The site on this Bacillota glutaredoxin poses a mixed chemical problem. Exposed leucine, isoleucine and phenylalanine side chains lie beside serines, aspartates and the backbone of a strand, so a binder has to cover a greasy surface while accommodating the polar groups around it. A 94-residue helical minibinder was varied against this site. All structures and binding outcomes here are computed predictions, and none comes from an assay.

Target sequence: MKITVIGSHLCPDTLAALNKLSAVGADIDFKDILSCHADLKEYLKLRDTNALYDEIRGTESLGIPCFVLENNEMTMDIKKALEG

Starting binder: SLKERLIDALTDLAETLAEEARASGNDPDLVASSVYIQFIRNQVEQSNDPAKIVRKVRKALSTPNMKRQASEDPDIHEGLSEALRVLNRVAAAQ

Computed backbone of the complex, before any changes:
Amino acid sequence: MKITVIGSHLCPDTLAALNKLSAVGADIDFKDILSCHADLKEYLKLRDTNALYDEIRGTESLGIPCFVLENNEMTMDIKKALEG
Amino acid sequence: SLKERLIDALTDLAETLAEEARASGNDPDLVASSVYIQFIRNQVEQSNDPAKIVRKVRKALSTPNMKRQASEDPDIHEGLSEALRVLNRVAAAQ
């Protein structure tokens, strides 16, 4: 299973998700918004434009982790991400 | 092998970070750094692509928080330096 995780290495929920996905053998592409500008810019584009973030924009919440499934479906629900 | 040495160096660094986190009353940044380095170690263990390994590990070892933690604690500094030395040898071998 291939999955993109958009999050932060300082976010406990992101780290828990990464470990759960690693345990099931997922091929993880981790976009760490606190490691480099490219990952941060990718996240900001999503937070600014994607309907998933409609309730988050303008708040202090980051909306991470966010999962992009192999079929390009996006969710913030780790249980849905684990189902693939 | 260089991959095994890198795994060992990352394991040692994660253990050092965990020990310092406990000594600090579970400073959340040190806890997070320890957990993240453990995750990176697992990713190295699962990968057979040296270029991908080098990219992922270097990104993880180069964060501002890791640099600050190493500047403040000589045991973390030593662990980070060793991981970087081994990583550079992995990079040179490809």

At the start, binder helix 2 laid Ala32, Val35, Tyr36 and Phe39 across a target surface that included Leu10, Leu15, Leu18, Ile28 and Phe30. From helix 3, Lys56 reached the backbone of target Ile28, and Lys59 paired with target Asp39. Each variant was made from the best design so far, called the parent, and compared with it.

## Variant 1: Q43E

Binder Gln43, in helix 2, only grazed target Ser22 and Ile28. With glutamate there, the design ranked far better and became the parent.

Glu43 hydrogen-bonded to target Ser22, plausibly because a carboxylate accepts a hydroxyl's hydrogen more readily than an amide does. Binder Gln46 lost its bonds to that serine, while binder Phe39, Lys59 and Asn65 gained contacts with target Asn19, the Phe30 backbone and Leu10, respectively.

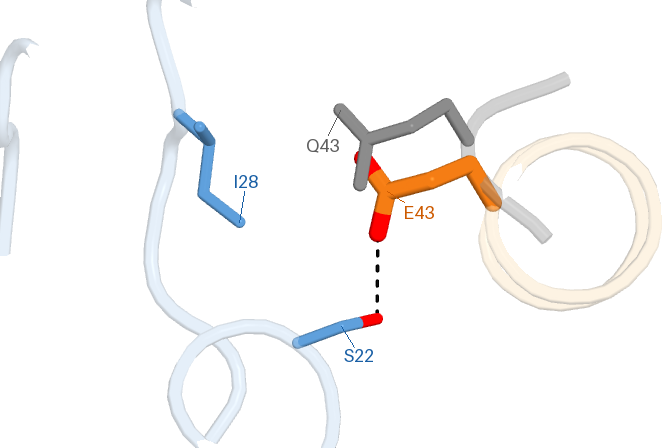
Q43E beside target Ser22 and Ile28, with the old side chain gray, the new one orange and target residues blue. Each close-up shows one of several predicted models, with close polar atoms joined by dashes; some don't hold up in repeat predictions, and the text doesn't count them.

## Variant 2: Q46R

One turn along helix 2, binder Gln46 now just brushed target Ser22. Arginine was predicted to boost binding greatly, and it was carried forward.

Arg46 hydrogen-bonded to target Ser22 and the backbone of Ala26. Its length and donor-rich tip probably let it reach oxygens that glutamine could not. The recent contacts of binder Phe39 with target Asn19 and binder Lys59 with target Phe30 disappeared.

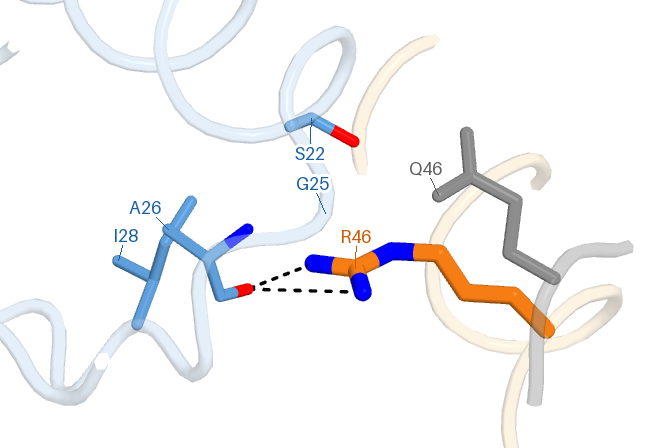
Q46R with target Ser22, Gly25, Ala26 and Ile28.

## Variant 3: A32Y

Binder Ala32, early in helix 2, rested against target Leu10. The tyrosine variant ranked far worse and was set aside.

Tyr32 covered target Leu10, Pro12 and Leu15, and binder Lys59 regained its bond to the target Phe30 backbone. These added contacts do not explain the decline, though the ring may have fitted poorly among this parent's neighboring side chains.

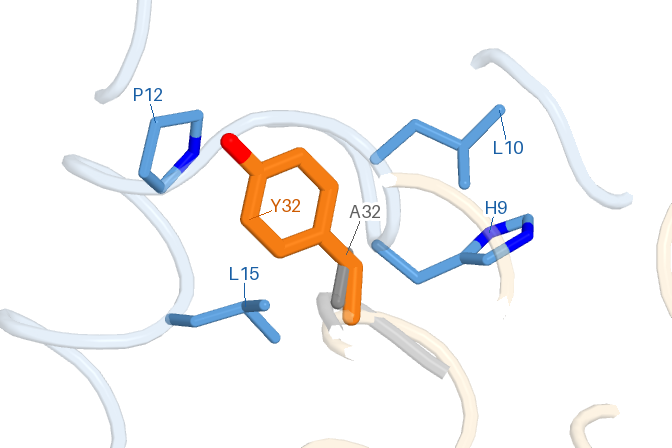
A32Y with target His9, Leu10, Pro12 and Leu15.

## Variant 4: A32L

The same binder alanine beside target Leu10 was changed to leucine. This was predicted to be strongly deleterious, and the parent stood.

Leu32 also reached target Leu10, Pro12 and Leu15. Binder Arg46 gained a bond to the target Gly25 backbone, while binder Thr63 left target Ser35. Covering more hydrophobic surface was apparently not enough in this background.

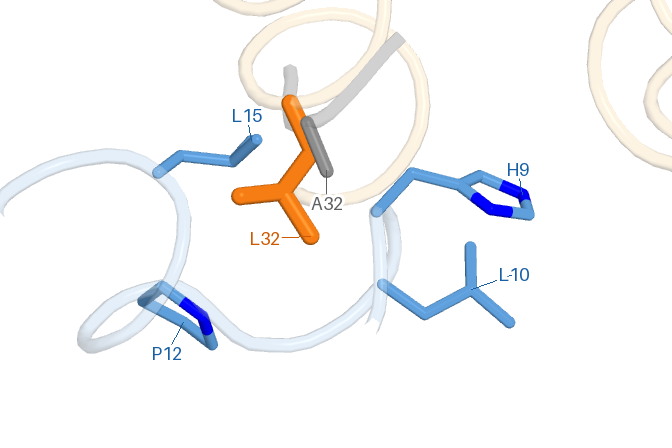
A32L with target His9, Leu10, Pro12 and Leu15.

## Variant 5: R46V and K52Y

Valine replaced binder Arg46, which bonded to target Ser22 and Ala26, and tyrosine replaced Lys52 in helix 3, which formed a salt bridge with target Asp27. By the model, the variant was much less likely to bind, and it was dropped.

The binder could not be placed reliably on the target. Valine cannot donate side-chain hydrogen bonds and tyrosine lacks a positive charge, so either change could have been responsible.

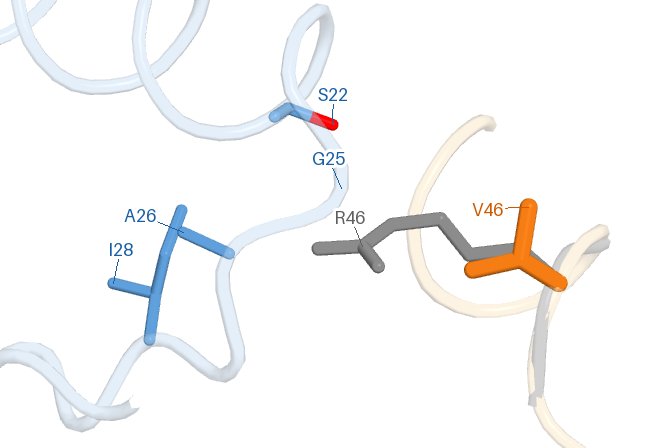
R46V, laid onto the earlier design's pose, with target Ser22, Gly25, Ala26 and Ile28.

## Variant 6: K59E and T63F

Binder Lys59 touched target Ser35 and paired with Asp39, while Thr63, in the loop after helix 3, lay against target His9 and Ser35. Changing them to glutamate and phenylalanine was predicted to diminish binding sharply, so neither was kept.

No dependable arrangement of the complex emerged. Repulsion between Glu59 and target Asp39 is a plausible cause, but it cannot be separated from the added bulk of Phe63.

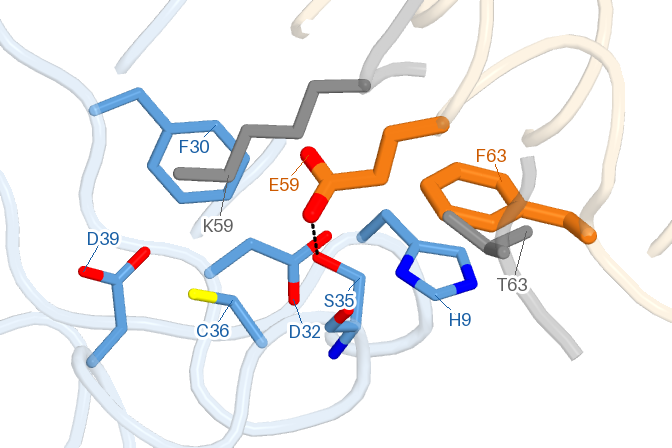
K59E and T63F with target His9, Phe30, Asp32, Ser35, Cys36 and Asp39.

## Variant 7: K67L

Binder Lys67, in helix 4, had no persistent contact with the target. Leucine there ranked far worse, and lysine stayed.

Leu67 did not engage the target either, and binder Thr63 lost touch with target Ser35. The contacts explain little, although an indirect shift of the nearby loop is possible.

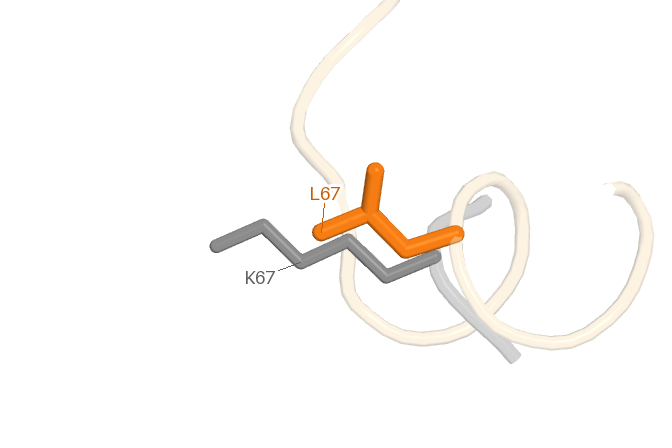
K67L, with no target residue close enough to be drawn.

## Variant 8: D29M

Near the start of helix 2, binder Asp29 skimmed target Leu10. Methionine made the design much less likely to bind, by the model, and was discarded.

Met29 settled against target Leu10, while the contact between binder Thr63 and target Ser35 was again lost. Why closer hydrophobic packing came with so large a decline was unclear.

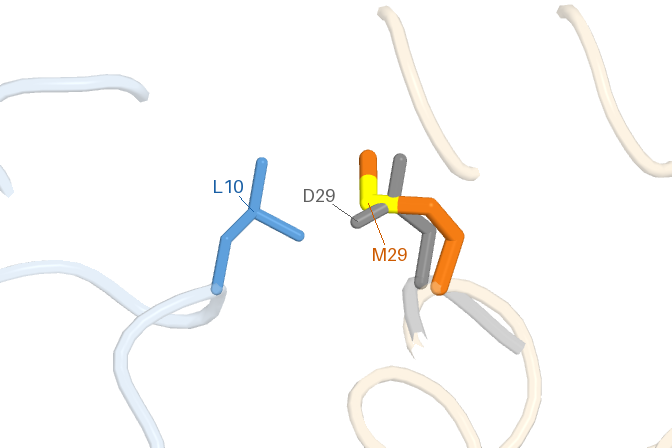
D29M beside target Leu10.

## Variant 9: D29V and A32Y

Binder Asp29, at the fringe of target Leu10, became valine, and Ala32, in contact with that leucine, became tyrosine. The pair ranked better and formed the new parent.

Val29 still only grazed target Leu10, whereas Tyr32 spread over Leu10, Pro12 and Leu15. Binder Lys59 bonded to the target Phe30 backbone, and binder Asn65 to target His9. Since A32Y alone had been strongly deleterious in the same parent, its effect depended on position 29. A small, uncharged neighbor one turn away may have accommodated the ring better than aspartate did. D29V was never tried alone, so whether the tyrosine was needed remained unknown.

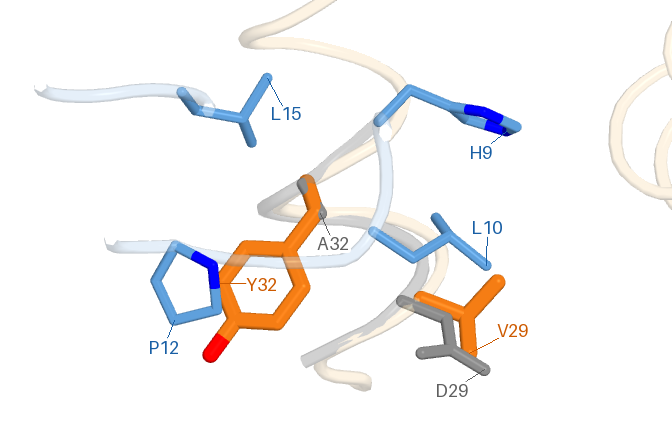
A32Y and D29V with target His9, Leu10, Pro12 and Leu15.

## Variant 10: K59H

Binder Lys59 now linked the target's Phe30 backbone, Ser35 and Asp39. Histidine was predicted to be highly deleterious and was not retained.

His59 held no lasting target contact, and binder Asn65 lost its hold on target His9 and Leu10. Being shorter and mostly uncharged, histidine probably could supply neither the reach nor the salt bridge of lysine.

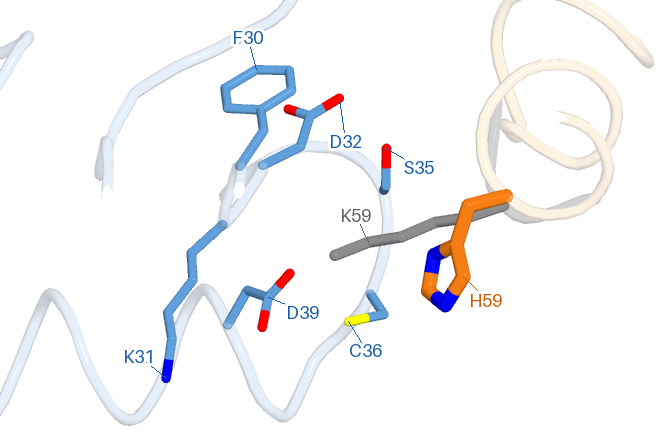
K59H with target Phe30, Lys31, Asp32, Ser35, Cys36 and Asp39.

## Variant 11: F39Y and K56R

Tyrosine replaced binder Phe39, which sat against target Leu18, Ser22 and Ile28, and arginine replaced Lys56, which bonded to the target Ile28 backbone. Together they were predicted to be neutral, leaving the parent unchanged.

Tyr39 kept target Leu18 and Ile28 but not Ser22. Arg56 preserved the backbone bond and added a salt bridge with target Asp27. Both conservative changes may have been tolerated, or a gain may have offset a loss.

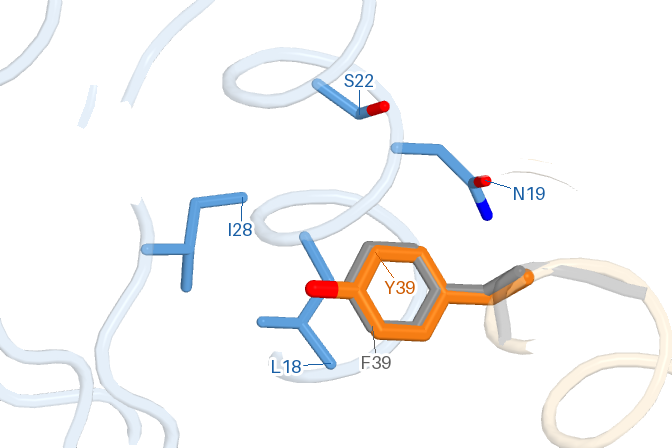
F39Y with target Leu18, Asn19, Ser22 and Ile28.

## Variant 12: Y36F

Binder Tyr36, in helix 2, nestled among target His9, Leu15 and Phe30. Phenylalanine ranked about the same, and tyrosine was retained.

Phe36 touched the same residues, suggesting that the ring did the work and the hydroxyl added little.

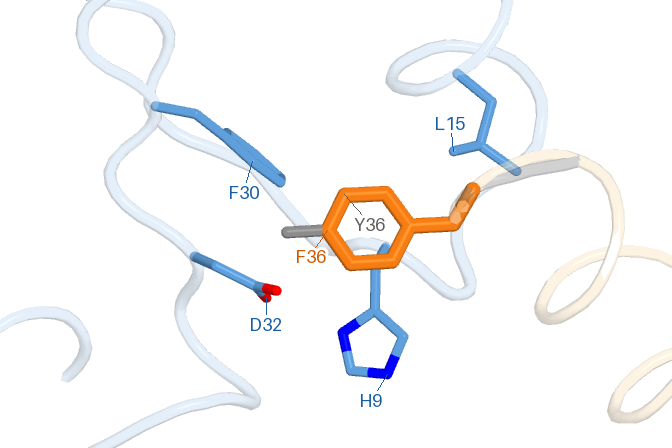
Y36F with target His9, Leu15, Phe30 and Asp32.

## Variant 13: F39A and K56R

Binder Phe39, over target Leu18, Ser22 and Ile28, was cut back to alanine, while Lys56, at the target Ile28 backbone, again became arginine. The combination was predicted to diminish binding greatly and was dropped.

The binder's placement became uncertain. Because Arg56 had been tolerated alongside Tyr39, loss of the ring was the likely cause. A methyl group would leave much of this hydrophobic patch uncovered.

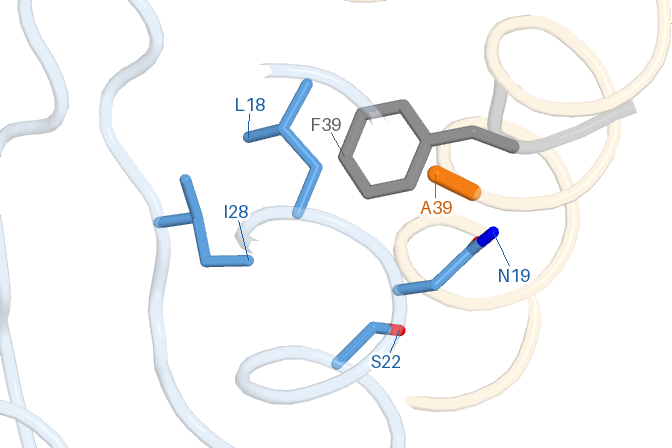
F39A with target Leu18, Asn19, Ser22 and Ile28.

## Variant 14: T16V

Binder Thr16, in helix 1, made no regular contact with the target. Valine was predicted to be neutral and was not carried forward.

Val16 likewise stayed off the interface, where swapping side chains of similar shape presumably disturbed little.

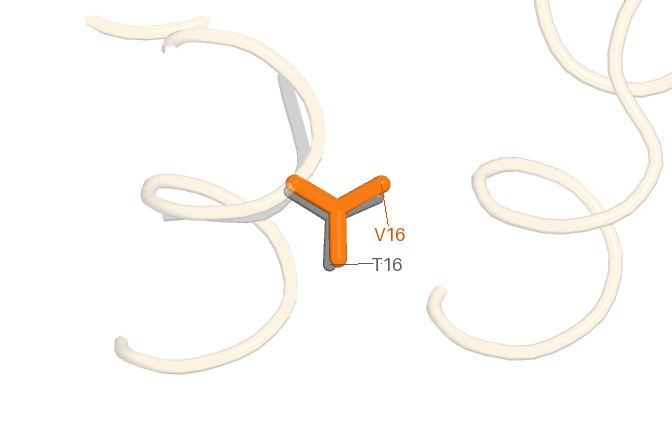
T16V, with no target residue near enough to be drawn.

## Variant 15: Y36N

Asparagine replaced binder Tyr36, whose ring met target His9, Leu15 and Phe30. The variant ranked far worse, so the parent remained.

No trustworthy binding geometry was found. Given that phenylalanine had been tolerated, the small polar amide probably lacked the nonpolar surface needed here.

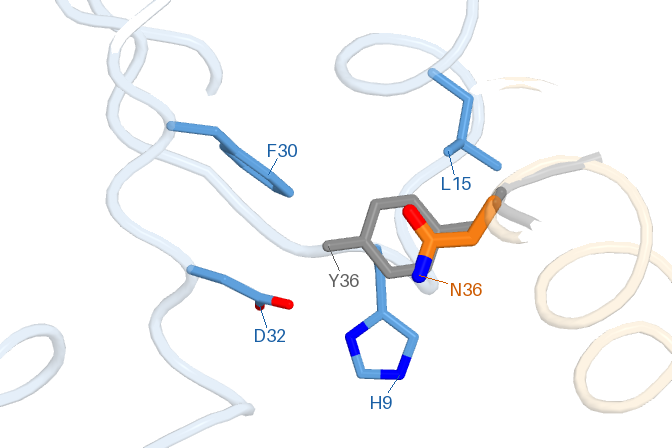
Y36N, laid onto the earlier design's pose, with target His9, Leu15, Phe30 and Asp32.

## Variant 16: K59Y and T63L

Binder Lys59, engaged with target Phe30, Ser35 and Asp39, became tyrosine, and Thr63, against target His9 and Ser35, became leucine. By the model, binding was far less likely, and both changes were discarded.

The complex was too uncertain for contacts to be read. As in the other changes at position 59, the positive charge facing target Asp39 was removed, although Leu63 may also have contributed.

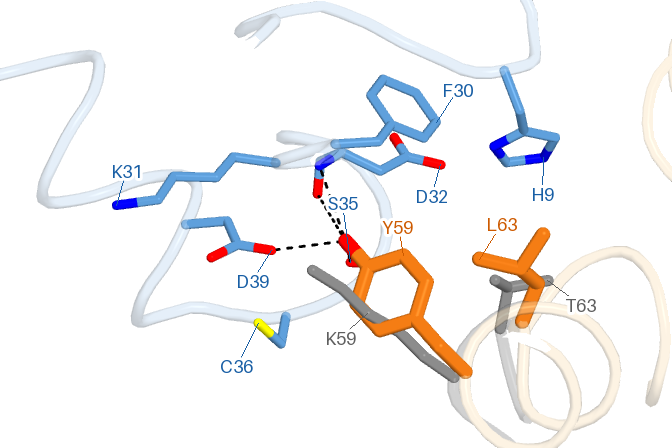
K59Y and T63L with target residues including His9, Phe30, Ser35 and Asp39.

## Variant 17: F39W

Binder Phe39, against target Leu18, Ser22 and Ile28, was enlarged to tryptophan. The ranking hardly moved, and phenylalanine stayed.

Trp39 contacted target Leu18, Asn19, Ile28 and Phe30, and hydrogen-bonded to Ser22 and the Leu18 backbone. Binder Arg46 also leaned on target Ser22. The site seemed to have room for a larger ring, but the richer contacts brought no predicted advantage.

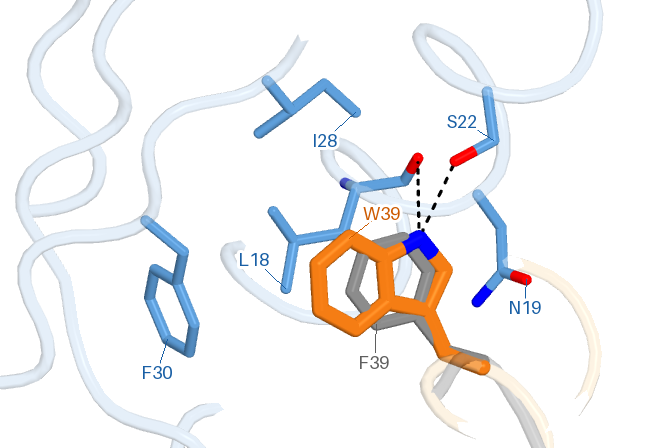
F39W with target Leu18, Asn19, Ser22, Ile28 and Phe30.

## Variant 18: K56F

Binder Lys56, hydrogen-bonded to the target Ile28 backbone, was exchanged for phenylalanine. By the model, the variant was about as likely to bind as the parent, which was kept.

Phe56 lost the bond and made only glancing contact with target Ile28 and Phe30. That hydrogen bond therefore appeared dispensable, perhaps because water could satisfy the backbone instead.

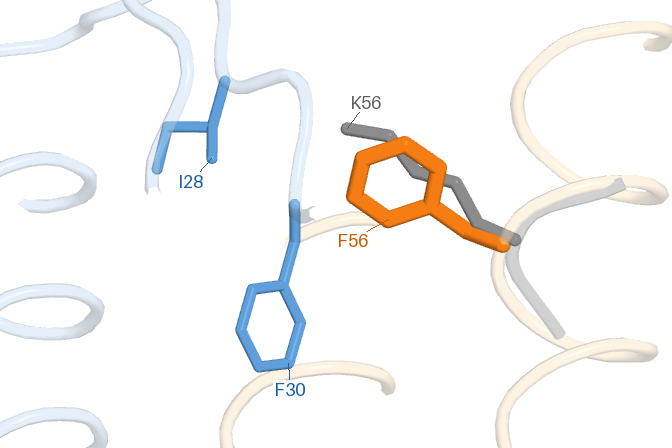
K56F with target Ile28 and Phe30.

## Variant 19: F39H

Histidine took the place of binder Phe39 on the patch formed by target Leu18, Ser22 and Ile28. The change was predicted to be strongly deleterious and was rejected.

The binder had no well-defined position on the target. A smaller, more polar ring probably suited the leucine and isoleucine less well than phenylalanine, tyrosine or tryptophan did.

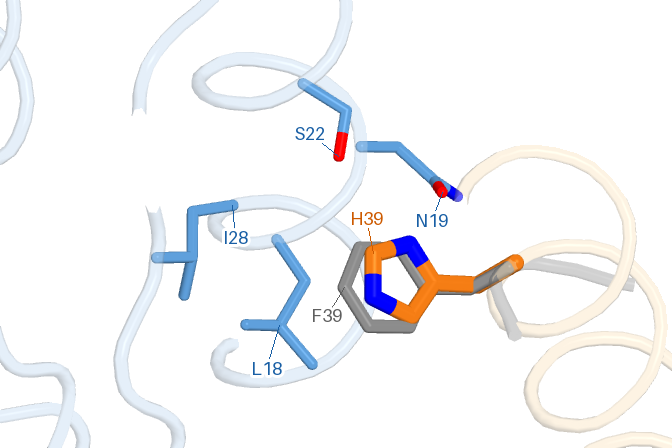
F39H with target Leu18, Asn19, Ser22 and Ile28.

## The final design

The best design overall was variant 9, carrying D29V, A32Y, Q43E and Q46R. It ranked far better than the start, and its interface was predicted with confidence.

Final binder: SLKERLIDALTDLAETLAEEARASGNDPVLVYSSVYIQFIRNEVERSNDPAKIVRKVRKALSTPNMKRQASEDPDIHEGLSEALRVLNRVAAAQ

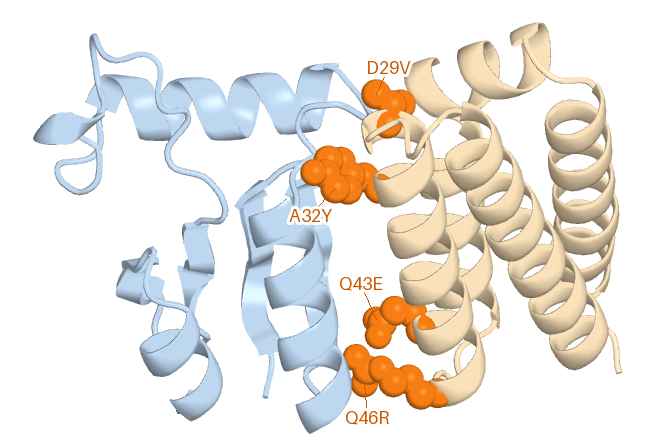
The whole final complex, with the target pale blue, the binder pale orange and side chains that differ from the start as orange spheres.

## What this target wants

The predictions favor a helix with large aromatic side chains at binder positions 36 and 39, covering target Leu15, Phe30, Leu18 and Ile28. Tyrosine or phenylalanine served at 36. Phenylalanine or tryptophan served at 39, as did tyrosine alongside Arg56. Binder Tyr32 extended this face over target Leu10 and Pro12, but was favored only together with Val29.

Around that core, the predictions favor long, charged side chains: binder Glu43 to accept a hydrogen bond from target Ser22, Arg46 to reach that serine and the target Ala26 backbone, and Lys59 to pair with target Asp39. Binder Lys52 and Thr63 also made contacts but were never changed alone, while position 56 was permissive.

The predictions argue against small or strongly polar residues at 36 and 39, against giving up the lysine at 59, and against isolated hydrophobic changes such as D29M, A32L or K67L. Extra contacts alone were a poor guide to which design would rank better.